The scorpion neurotoxin LmNaTx45.2, from Lychas mucronatus, poses a problem of fit: its small CS-alpha/beta domain exposes greasy side chains among polar groups, and a binder must cover the former without stranding the latter away from water. Here the binder is an antibody Fv. All structures and outcomes below come from computation rather than experiment.

Target: KNGFALDHYGKPWECNLFNVFGPYCNNQCTENKARKGYCCTFTCYCFDLPDDAKILEIGDSRKNYCD

Starting antibody: VH: EVQLVQSGAEVKKPGSSVKVSCKASGGTFRNSYISWVRQAPGQGLEWMGGIFVILGTANYAQKFQGRVTITADESTSTAYMELSSLRSEDTAVYYCARRGLGPPEDAKISWGQGTLVTVSS VL: NFMLTQPHSVSESPGKTVTISCTRSSGSIDDNYVYWYQQRPGSAPTTVIYRDDERPSGVPDRFSGSIDSSSNSASLTISGLKTEDEADYYCQSYDDSLLVIVFGGGTKLTVL

Modelled complex:
């Protein structure tokens, strides 16, 4: 599944001006068993997370943009 | 596809200012980082600065800090670069370049056609 | 901030393979993605590689990008060289400590 993956505190990984253009989000996503990831609107978005992974449950508009 | 169309060539005197526009179409302007890159005759690409449109926050190369101002107008989907205190060595083609803040294919850079600015006495 | 160093020029014959290097002077090449741009005379640059090794649609698969962490460098490789590949090529990365974009000096590719 795809989505904004949550850490063990239930918070999504956030990117900022220092790492928006680099591999930070990809590294966070792959360390959490996703295929890849990127910084989307300053939050890390992951592709192909395990089915049991926790993701931010929000309205579809932001998720549709980033997917 | 995002397309960037820049304003036309300008001839300027030393000490004056120039303001170049970059109108974006296609894609989402708000979710863009717009860079300005210049190229003097026979020289390489030189990054001047850029703006995160959604934040209204610009960042600048140290060489141009204090002389360059980069802005964006969401209502017209247009970014601007203003360079003041012009000198002959500012003669160059000025490009805008857009990088989206969205999905990975949006991270490729789209380039404007360039604007020649000639500074001569 | 760091610099990206490219050879000033490279040349090779049609049908052959060329590699253009892009060496980062300080810090790690792995800290940020590398982009590659092609610029033909009189034209704006176009992107041929983004995020180290990804190709935009419309860019032939004979263009490839790679990273060599041991030499702290990125490379653009063009196989099956064609005369239309004759252009200037620039690498680019991001210095996240200063929030600035860094371009390489450019490489003129001549196809003979």
């Amino acid at each position: 599944k795809n989505g904004f993956a949550l850490d063990h505190y239930g918070k999504p990984w956030e990117c900022n001006l220092f790492n928006v253009f680099g591999p930070y989000c990809n590294n966070q996503c792959t360390e959490n068993k996703a295929r890849k990831g990127y910084c989307c609107t300053f939050t890390c978005y992951c592709f192909d997370l395990p089915d049991d992974a926790k993701i931010l449950e929000i309205g579809d508009s932001r998720k549709n943009y980033c997917d | 596809e995002v397309q960037l169309v820049q304003s036309g060539a300008e001839v300027k005197k030393p000490g004056s200012s120039v303001k170049v526009s970059c109108k974006a179409s296609g894609g989402t302007f708000r979710n863009s980082y717009i860079s300005w890159v210049r190229q003097a005759p026979g020289q390489g690409l030189e990054w001047m600065g850029g703006i995160f449109v959604i934040l209204g926050t610009a960042n600048y190369a140290q060489k141009f800090q204090g002389r360059v101002t980069i802005t964006a107008d969401e209502s017209t989907s247009t970014a601007y670069m203003e360079l003041s205190s012009l000198r002959s060595e500012d003669t160059a083609v000025y490009y805008c370049a857009r990088r989206g803040l969205g999905p990975p294919e949006d991270a490729k850079i789209s380039w404007g056609q360039g604007t020649l600015v000639t500074v001569s006495s | 901030n760091f610099m990206l160093t490219q050879p000033h020029s490279v040349s090779e014959s049609p049908g052959k393979t060329v590699t253009i290097s892009c060496t980062r002077s300080s810090g790690s090449i792995d800290d940020n993605y590398v982009y590659w741009y092609q610029q033909r005379p009189g034209s704006a640059p176009t992107t041929v590689i983004y995020r180290d090794d990804e190709r935009p649609s419309g860019v032939p698969d004979r263009f490839s990008g790679s990273i060599d962490s041991s030499s702290n460098s990125a490379s653009l490789t063009i196989s099956g060289l064609k005369t239309e590949d004759e252009a200037d090529y620039y690498c680019q990365s991001y210095d996240d400590s200063l929030l600035v974009i860094v371009f390489g000096g450019g490489t003129k590719l001549t196809v003979l």

Numbering runs sequentially along each chain, not by an antibody scheme. Each candidate is compared with the parent sequence, the best design so far.

## Light-chain Y94F

Light-chain Y94 touches target F21 and hydrogen-bonds to the backbone of target L17. What happens when Y94F removes its hydroxyl?

The candidate is about level by the score, so the parent sequence stays. The ring still meets F21, suggesting that the lost bond matters little.

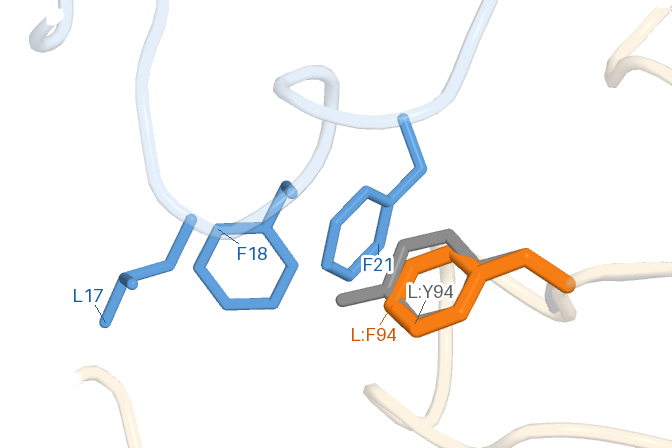
Light-chain Y94F near target L17, F18 and F21, with the old side chain gray, the new orange and the target blue. These views use one predicted model apiece and draw its polar contacts as dashes; some don't hold up in repeat predictions, and the text doesn't count them.

## Light-chain I101F

Light-chain I101 makes no lasting target contact. How does I101F fare?

It is superior by the score and is carried forward. The new ring reaches target F21, as does light-chain Y33, probably burying that aromatic side chain more fully.

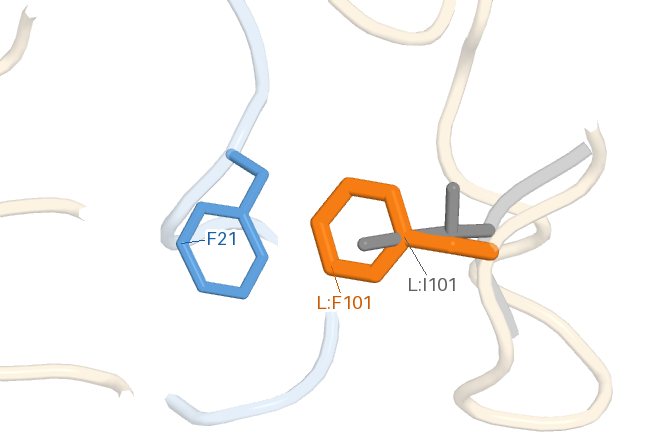
Light-chain I101F beside target F21.

## Heavy-chain D106E, light-chain Y94F

Heavy-chain D106 hydrogen-bonds to target Y65, while light-chain Y94 contacts target L17 and F21. What does pairing D106E with Y94F do?

Slightly superior by the score, this candidate becomes the parent sequence. The Y65 bond and F21 contact persist, and the L17 bond goes. Glutamate's reach may help, but it is never tested alone.

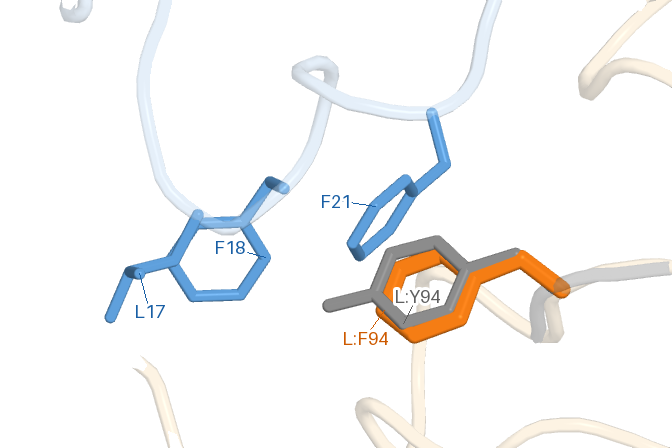
Light-chain Y94F with target L17, F18 and F21.

## Heavy-chain T28M

Heavy-chain T28 grazes target Y65. Does lengthening it with T28M matter?

By the score the two are comparable, and the parent sequence stands. Methionine rests against Y65, but heavy-chain P103 trades target C66 for Y38, so the changes may cancel.

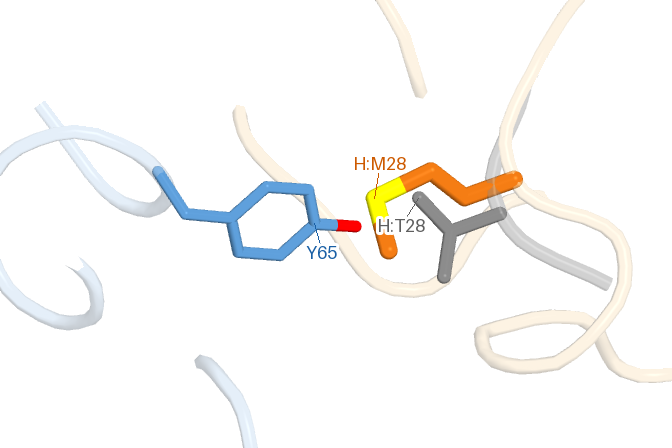
Heavy-chain T28M beside target Y65.

## Light-chain D30M and Y35I

Light-chain D30 and Y35 only brush target P23 and F21, respectively. What follows from D30M with Y35I?

The candidate is roughly equal by the score and is not kept. Methionine remains marginal and isoleucine loses touch, suggesting that neither position contributes much.

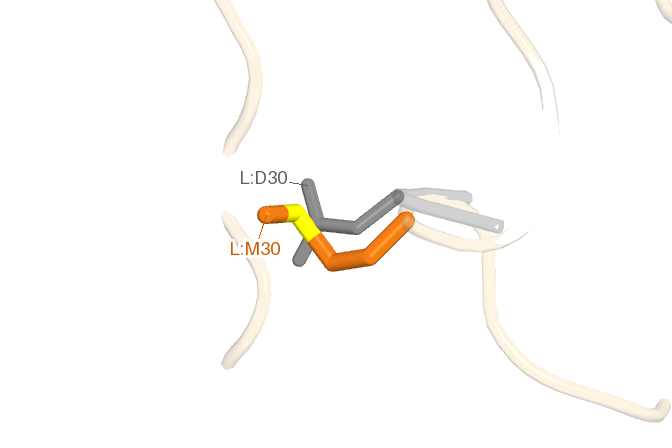
Light-chain D30M, with no target residue close enough to draw.

## Light-chain N32T and F101A

Light-chain N32 lies against target G22, and light-chain F101 against target F21. How do N32T and F101A compare?

The pair is inferior by the score and is dropped. Threonine meets F21, but alanine cannot reach it. The missing ring is the likely cause, given its earlier benefit.

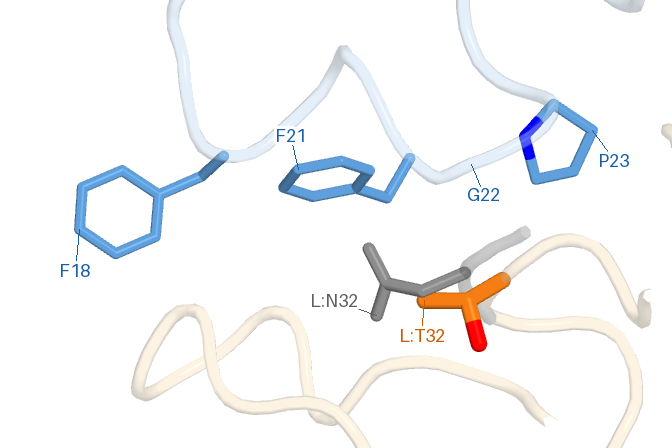
Light-chain N32T near target F18, F21, G22 and P23.

## Heavy-chain L55V, light-chain F101L

Heavy-chain L55 contacts target L17 and F42, and light-chain F101 contacts target F21. What comes of L55V with F101L, both still hydrophobic?

By the score this candidate is inferior. Valine only skims F42, and leucine has no stable contact. Reach appears to matter as well as greasiness, though either mutation could be responsible.

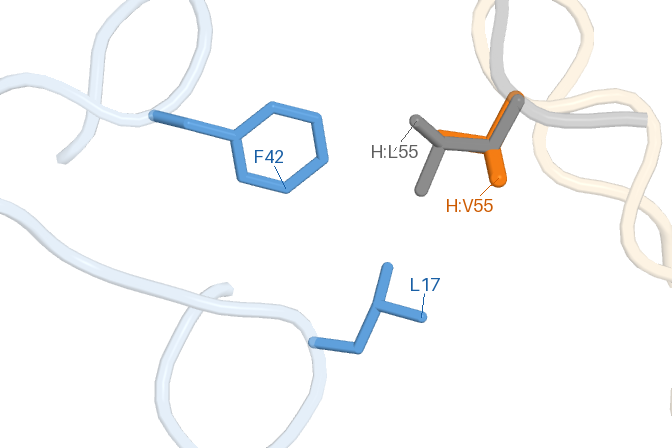
Heavy-chain L55V with target L17 and F42.

## Light-chain L99F

Light-chain L99 sits against target F18. What does an aromatic ring, L99F, do here?

The result is inferior by the score. Phenylalanine contacts target F21 instead, and light-chain Y33 loses its backbone hydrogen bond to that residue. Another ring may crowd an already occupied space.

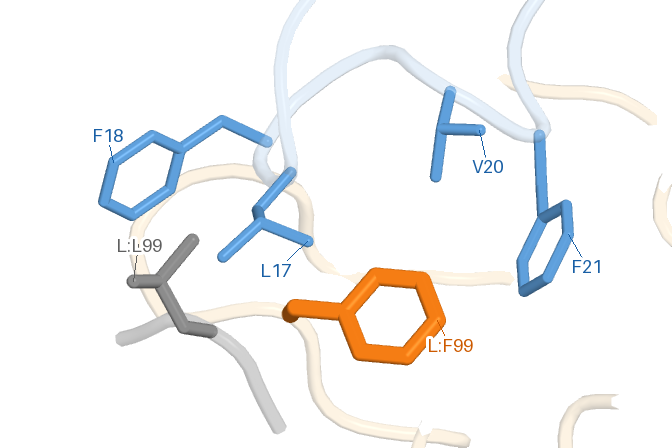
Light-chain L99F among target L17, F18, V20 and F21.

## Heavy-chain R99Q, light-chain D96S

Heavy-chain R99 touches target F21, and light-chain D96 touches target F18. What if R99Q and D96S remove both charges?

The candidate is slightly superior by the score, and both mutations are kept. Glutamine holds the F21 contact while serine releases F18. Neutral groups may cost less to place beside these rings.

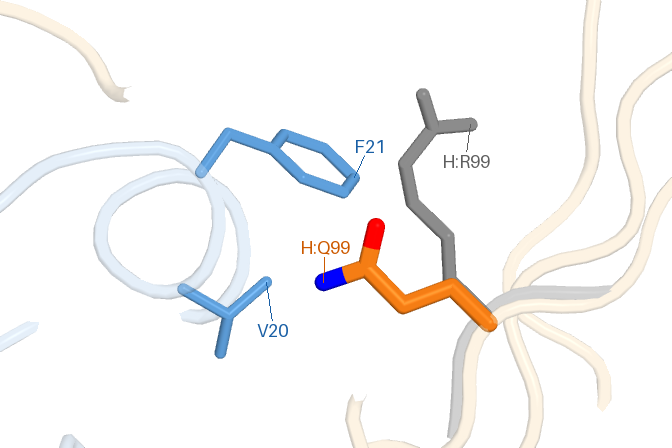
Heavy-chain R99Q near target V20 and F21, with the old binder overlaid on the new pose.

## Light-chain N32L and R51N

Light-chain N32 skims target F21, G22 and P23; light-chain R51 hydrogen-bonds to target N26 and the G37 backbone. Where do N32L and R51N lead?

This pair is far inferior by the score. Leucine settles against F21 and G22, but asparagine makes neither of arginine's bonds, and the salt bridge from light-chain E54 to target K36 disappears. The polar losses plausibly outweigh the added packing.

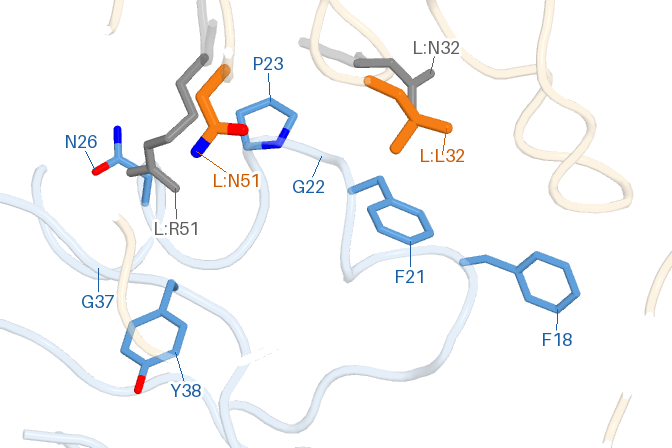
Light-chain N32L and R51N with target F21, G22, N26 and G37.

## Heavy-chain A58P, light-chain Y33D

Heavy-chain A58 has no regular target partner, whereas light-chain Y33 covers target F21, G22 and P23. What is the effect of A58P with Y33D?

By the score, the candidate is far inferior. Aspartate keeps the backbone bond to F21 but loses P23. A charge probably suits this nonpolar patch poorly, although proline could also strain the heavy chain.

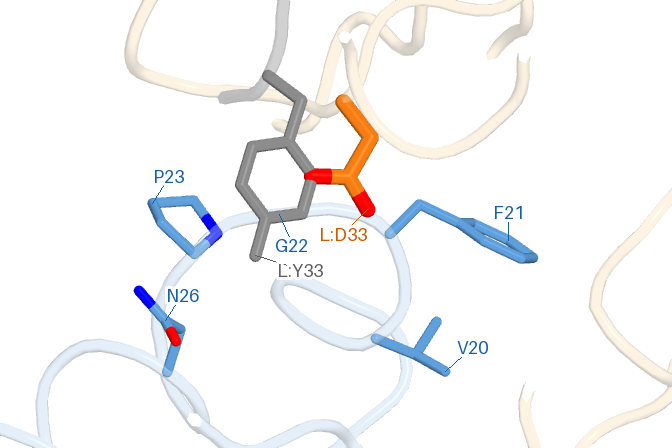
Light-chain Y33D near target F21, G22 and P23.

## Heavy-chain N59F and G102M

Heavy-chain N59 lacks a lasting contact, and heavy-chain G102 just reaches target Y38. How do the bulkier N59F and G102M perform?

They are inferior by the score. Phenylalanine grazes target L17 and methionine meets target Y38, C40 and Y65, but heavy-chain L55 and P104 lose contacts. The added bulk may displace existing packing.

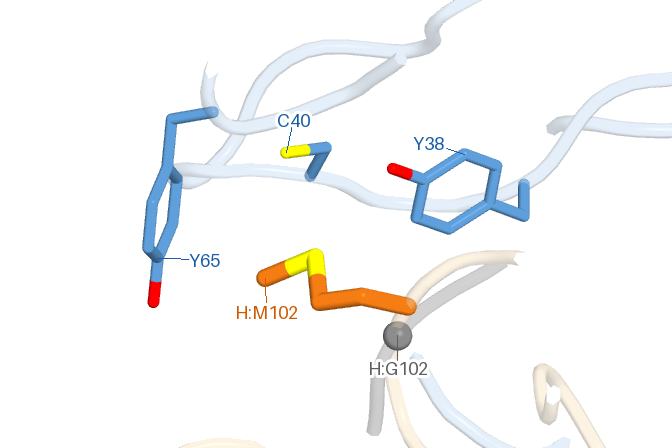
Heavy-chain G102M with target Y38, C40 and Y65.

## Light-chain Y33H and R51Q

Light-chain Y33 spans target F21 to P23, and light-chain R51 bonds to target N26 and G37. What about Y33H with R51Q?

The candidate is inferior by the score. Histidine bonds to the target G22 backbone but leaves P23, glutamine finds no steady partner, and the pose shifts. Either loss could explain the result.

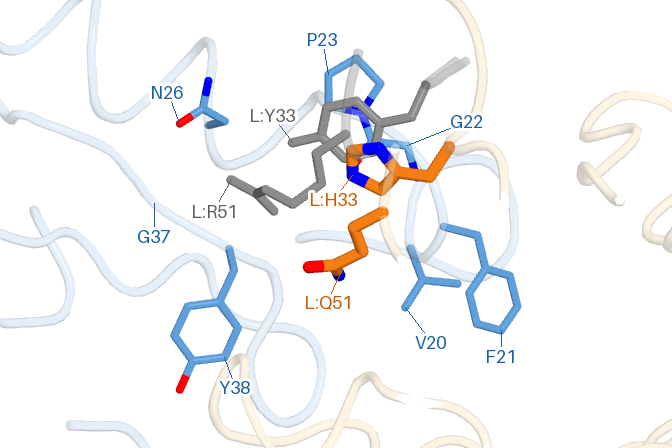
Light-chain Y33H and R51Q near target F21, G22, P23, N26 and G37.

## Heavy-chain I109A

Heavy-chain I109 has no persistent target contact. Does trimming it with I109A change anything?

The mutation is superior by the score and joins the parent sequence. Alanine makes no contact either, but heavy-chain L101 gains packing with target F42 and a backbone-to-backbone bond with target T41, while heavy-chain N31 bonds to target Y65. The effect seems indirect, perhaps letting CDR-H3, the third heavy-chain binding loop, resettle.

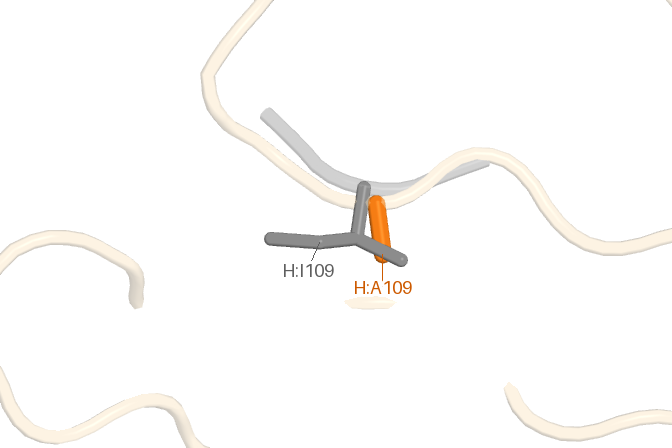
Heavy-chain I109A, with the old binder overlaid on the new pose and no target residue near enough to draw.

## Heavy-chain P103S

Heavy-chain P103 rests on target Y65. How does the more flexible P103S compare?

It is inferior by the score. Serine's backbone bonds to target Y38, but heavy-chain L101 leaves target F21 and F42. Proline may hold the loop in a shape that supports those contacts.

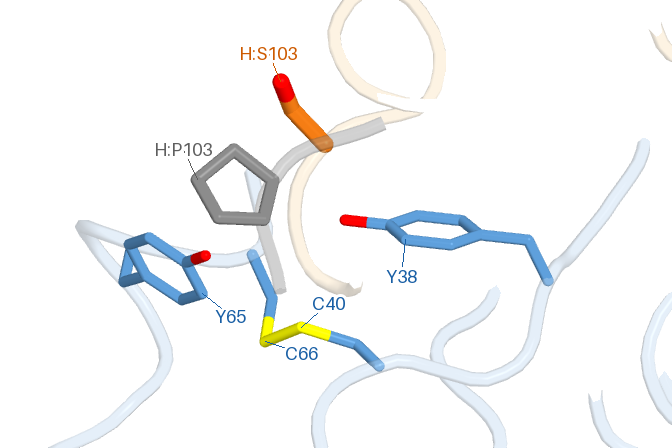
Heavy-chain P103S with target Y38, C40, Y65 and C66.

## Heavy-chain P103W and P104W

Heavy-chain P103 and P104 touch target Y65 and Y38, respectively. What do the large rings of P103W and P104W bring?

By the score, the pair is inferior. Both contacts survive, and heavy-chain W104 adds target K36 and F47. The contacts alone do not explain the decline; lost proline rigidity might.

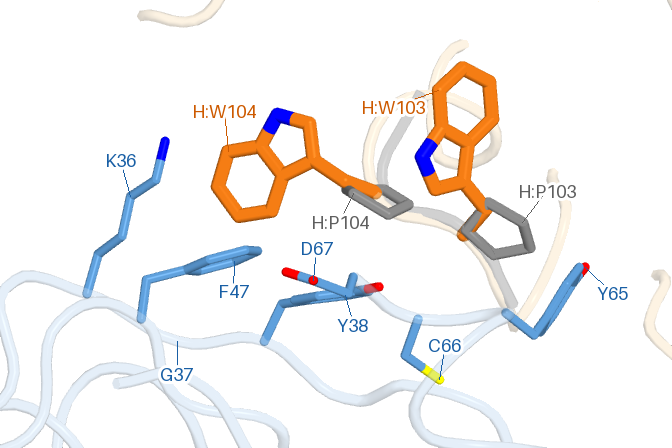
Heavy-chain P103W and P104W near target K36, Y38, F47 and Y65.

## Heavy-chain A58T

Heavy-chain A58 does not steadily engage the target. What does A58T do?

The candidate is about even by the score and is not adopted. Threonine also lacks a partner, and target L17 exchanges light-chain L99 for heavy-chain T57, apparently a neutral trade.

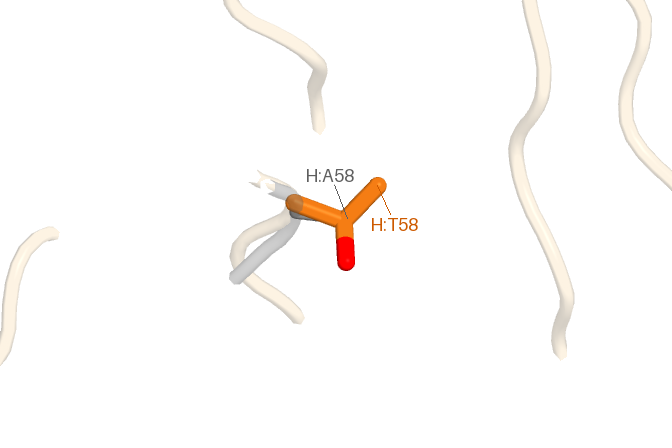
Heavy-chain A58T, with no target residue within drawing range.

## What the predictions favor

The best design is the heavy-chain I109A candidate, which also carries heavy-chain R99Q and D106E and light-chain Y94F, D96S and I101F. It is far superior to the start by the score, and its interface is predicted with confidence.

Final antibody: VH: EVQLVQSGAEVKKPGSSVKVSCKASGGTFRNSYISWVRQAPGQGLEWMGGIFVILGTANYAQKFQGRVTITADESTSTAYMELSSLRSEDTAVYYCARQGLGPPEEAKASWGQGTLVTVSS VL: NFMLTQPHSVSESPGKTVTISCTRSSGSIDDNYVYWYQQRPGSAPTTVIYRDDERPSGVPDRFSGSIDSSSNSASLTISGLKTEDEADYYCQSFDSSLLVFVFGGGTKLTVL

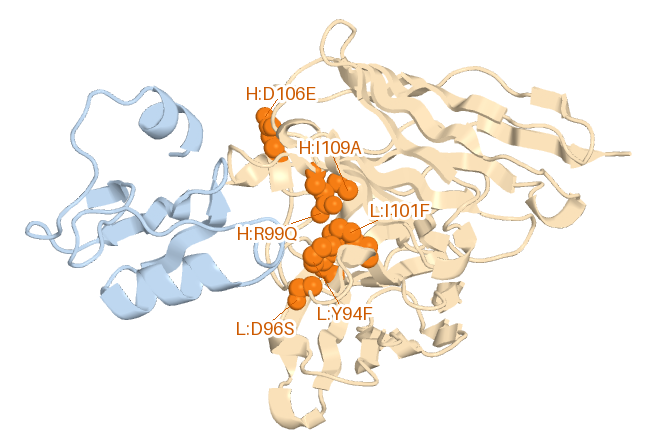
The final complex, with the target pale blue, the binder pale orange and side chains that differ from the start as orange spheres.

The predictions favor an aromatic enclosure around target F21, built from heavy-chain Y33 and F52 and light-chain Y33, F94 and F101. Leucines suit its borders: heavy-chain L55 on target L17, light-chain L99 on target L17 and F18, and heavy-chain L101 on target F21 and F42. Prolines are preferred at heavy-chain 103 and 104, against target Y65 and Y38, as is a small residue at heavy-chain 109.

They also favor retaining light-chain Y33 and R51, although both are only replaced alongside other mutations and R51 is not among the final model's main contacts. They argue against shrinking light-chain F101, putting a ring at light-chain 99 or loading CDR-H3 with bulk, since extra contact does not reliably improve predicted binding.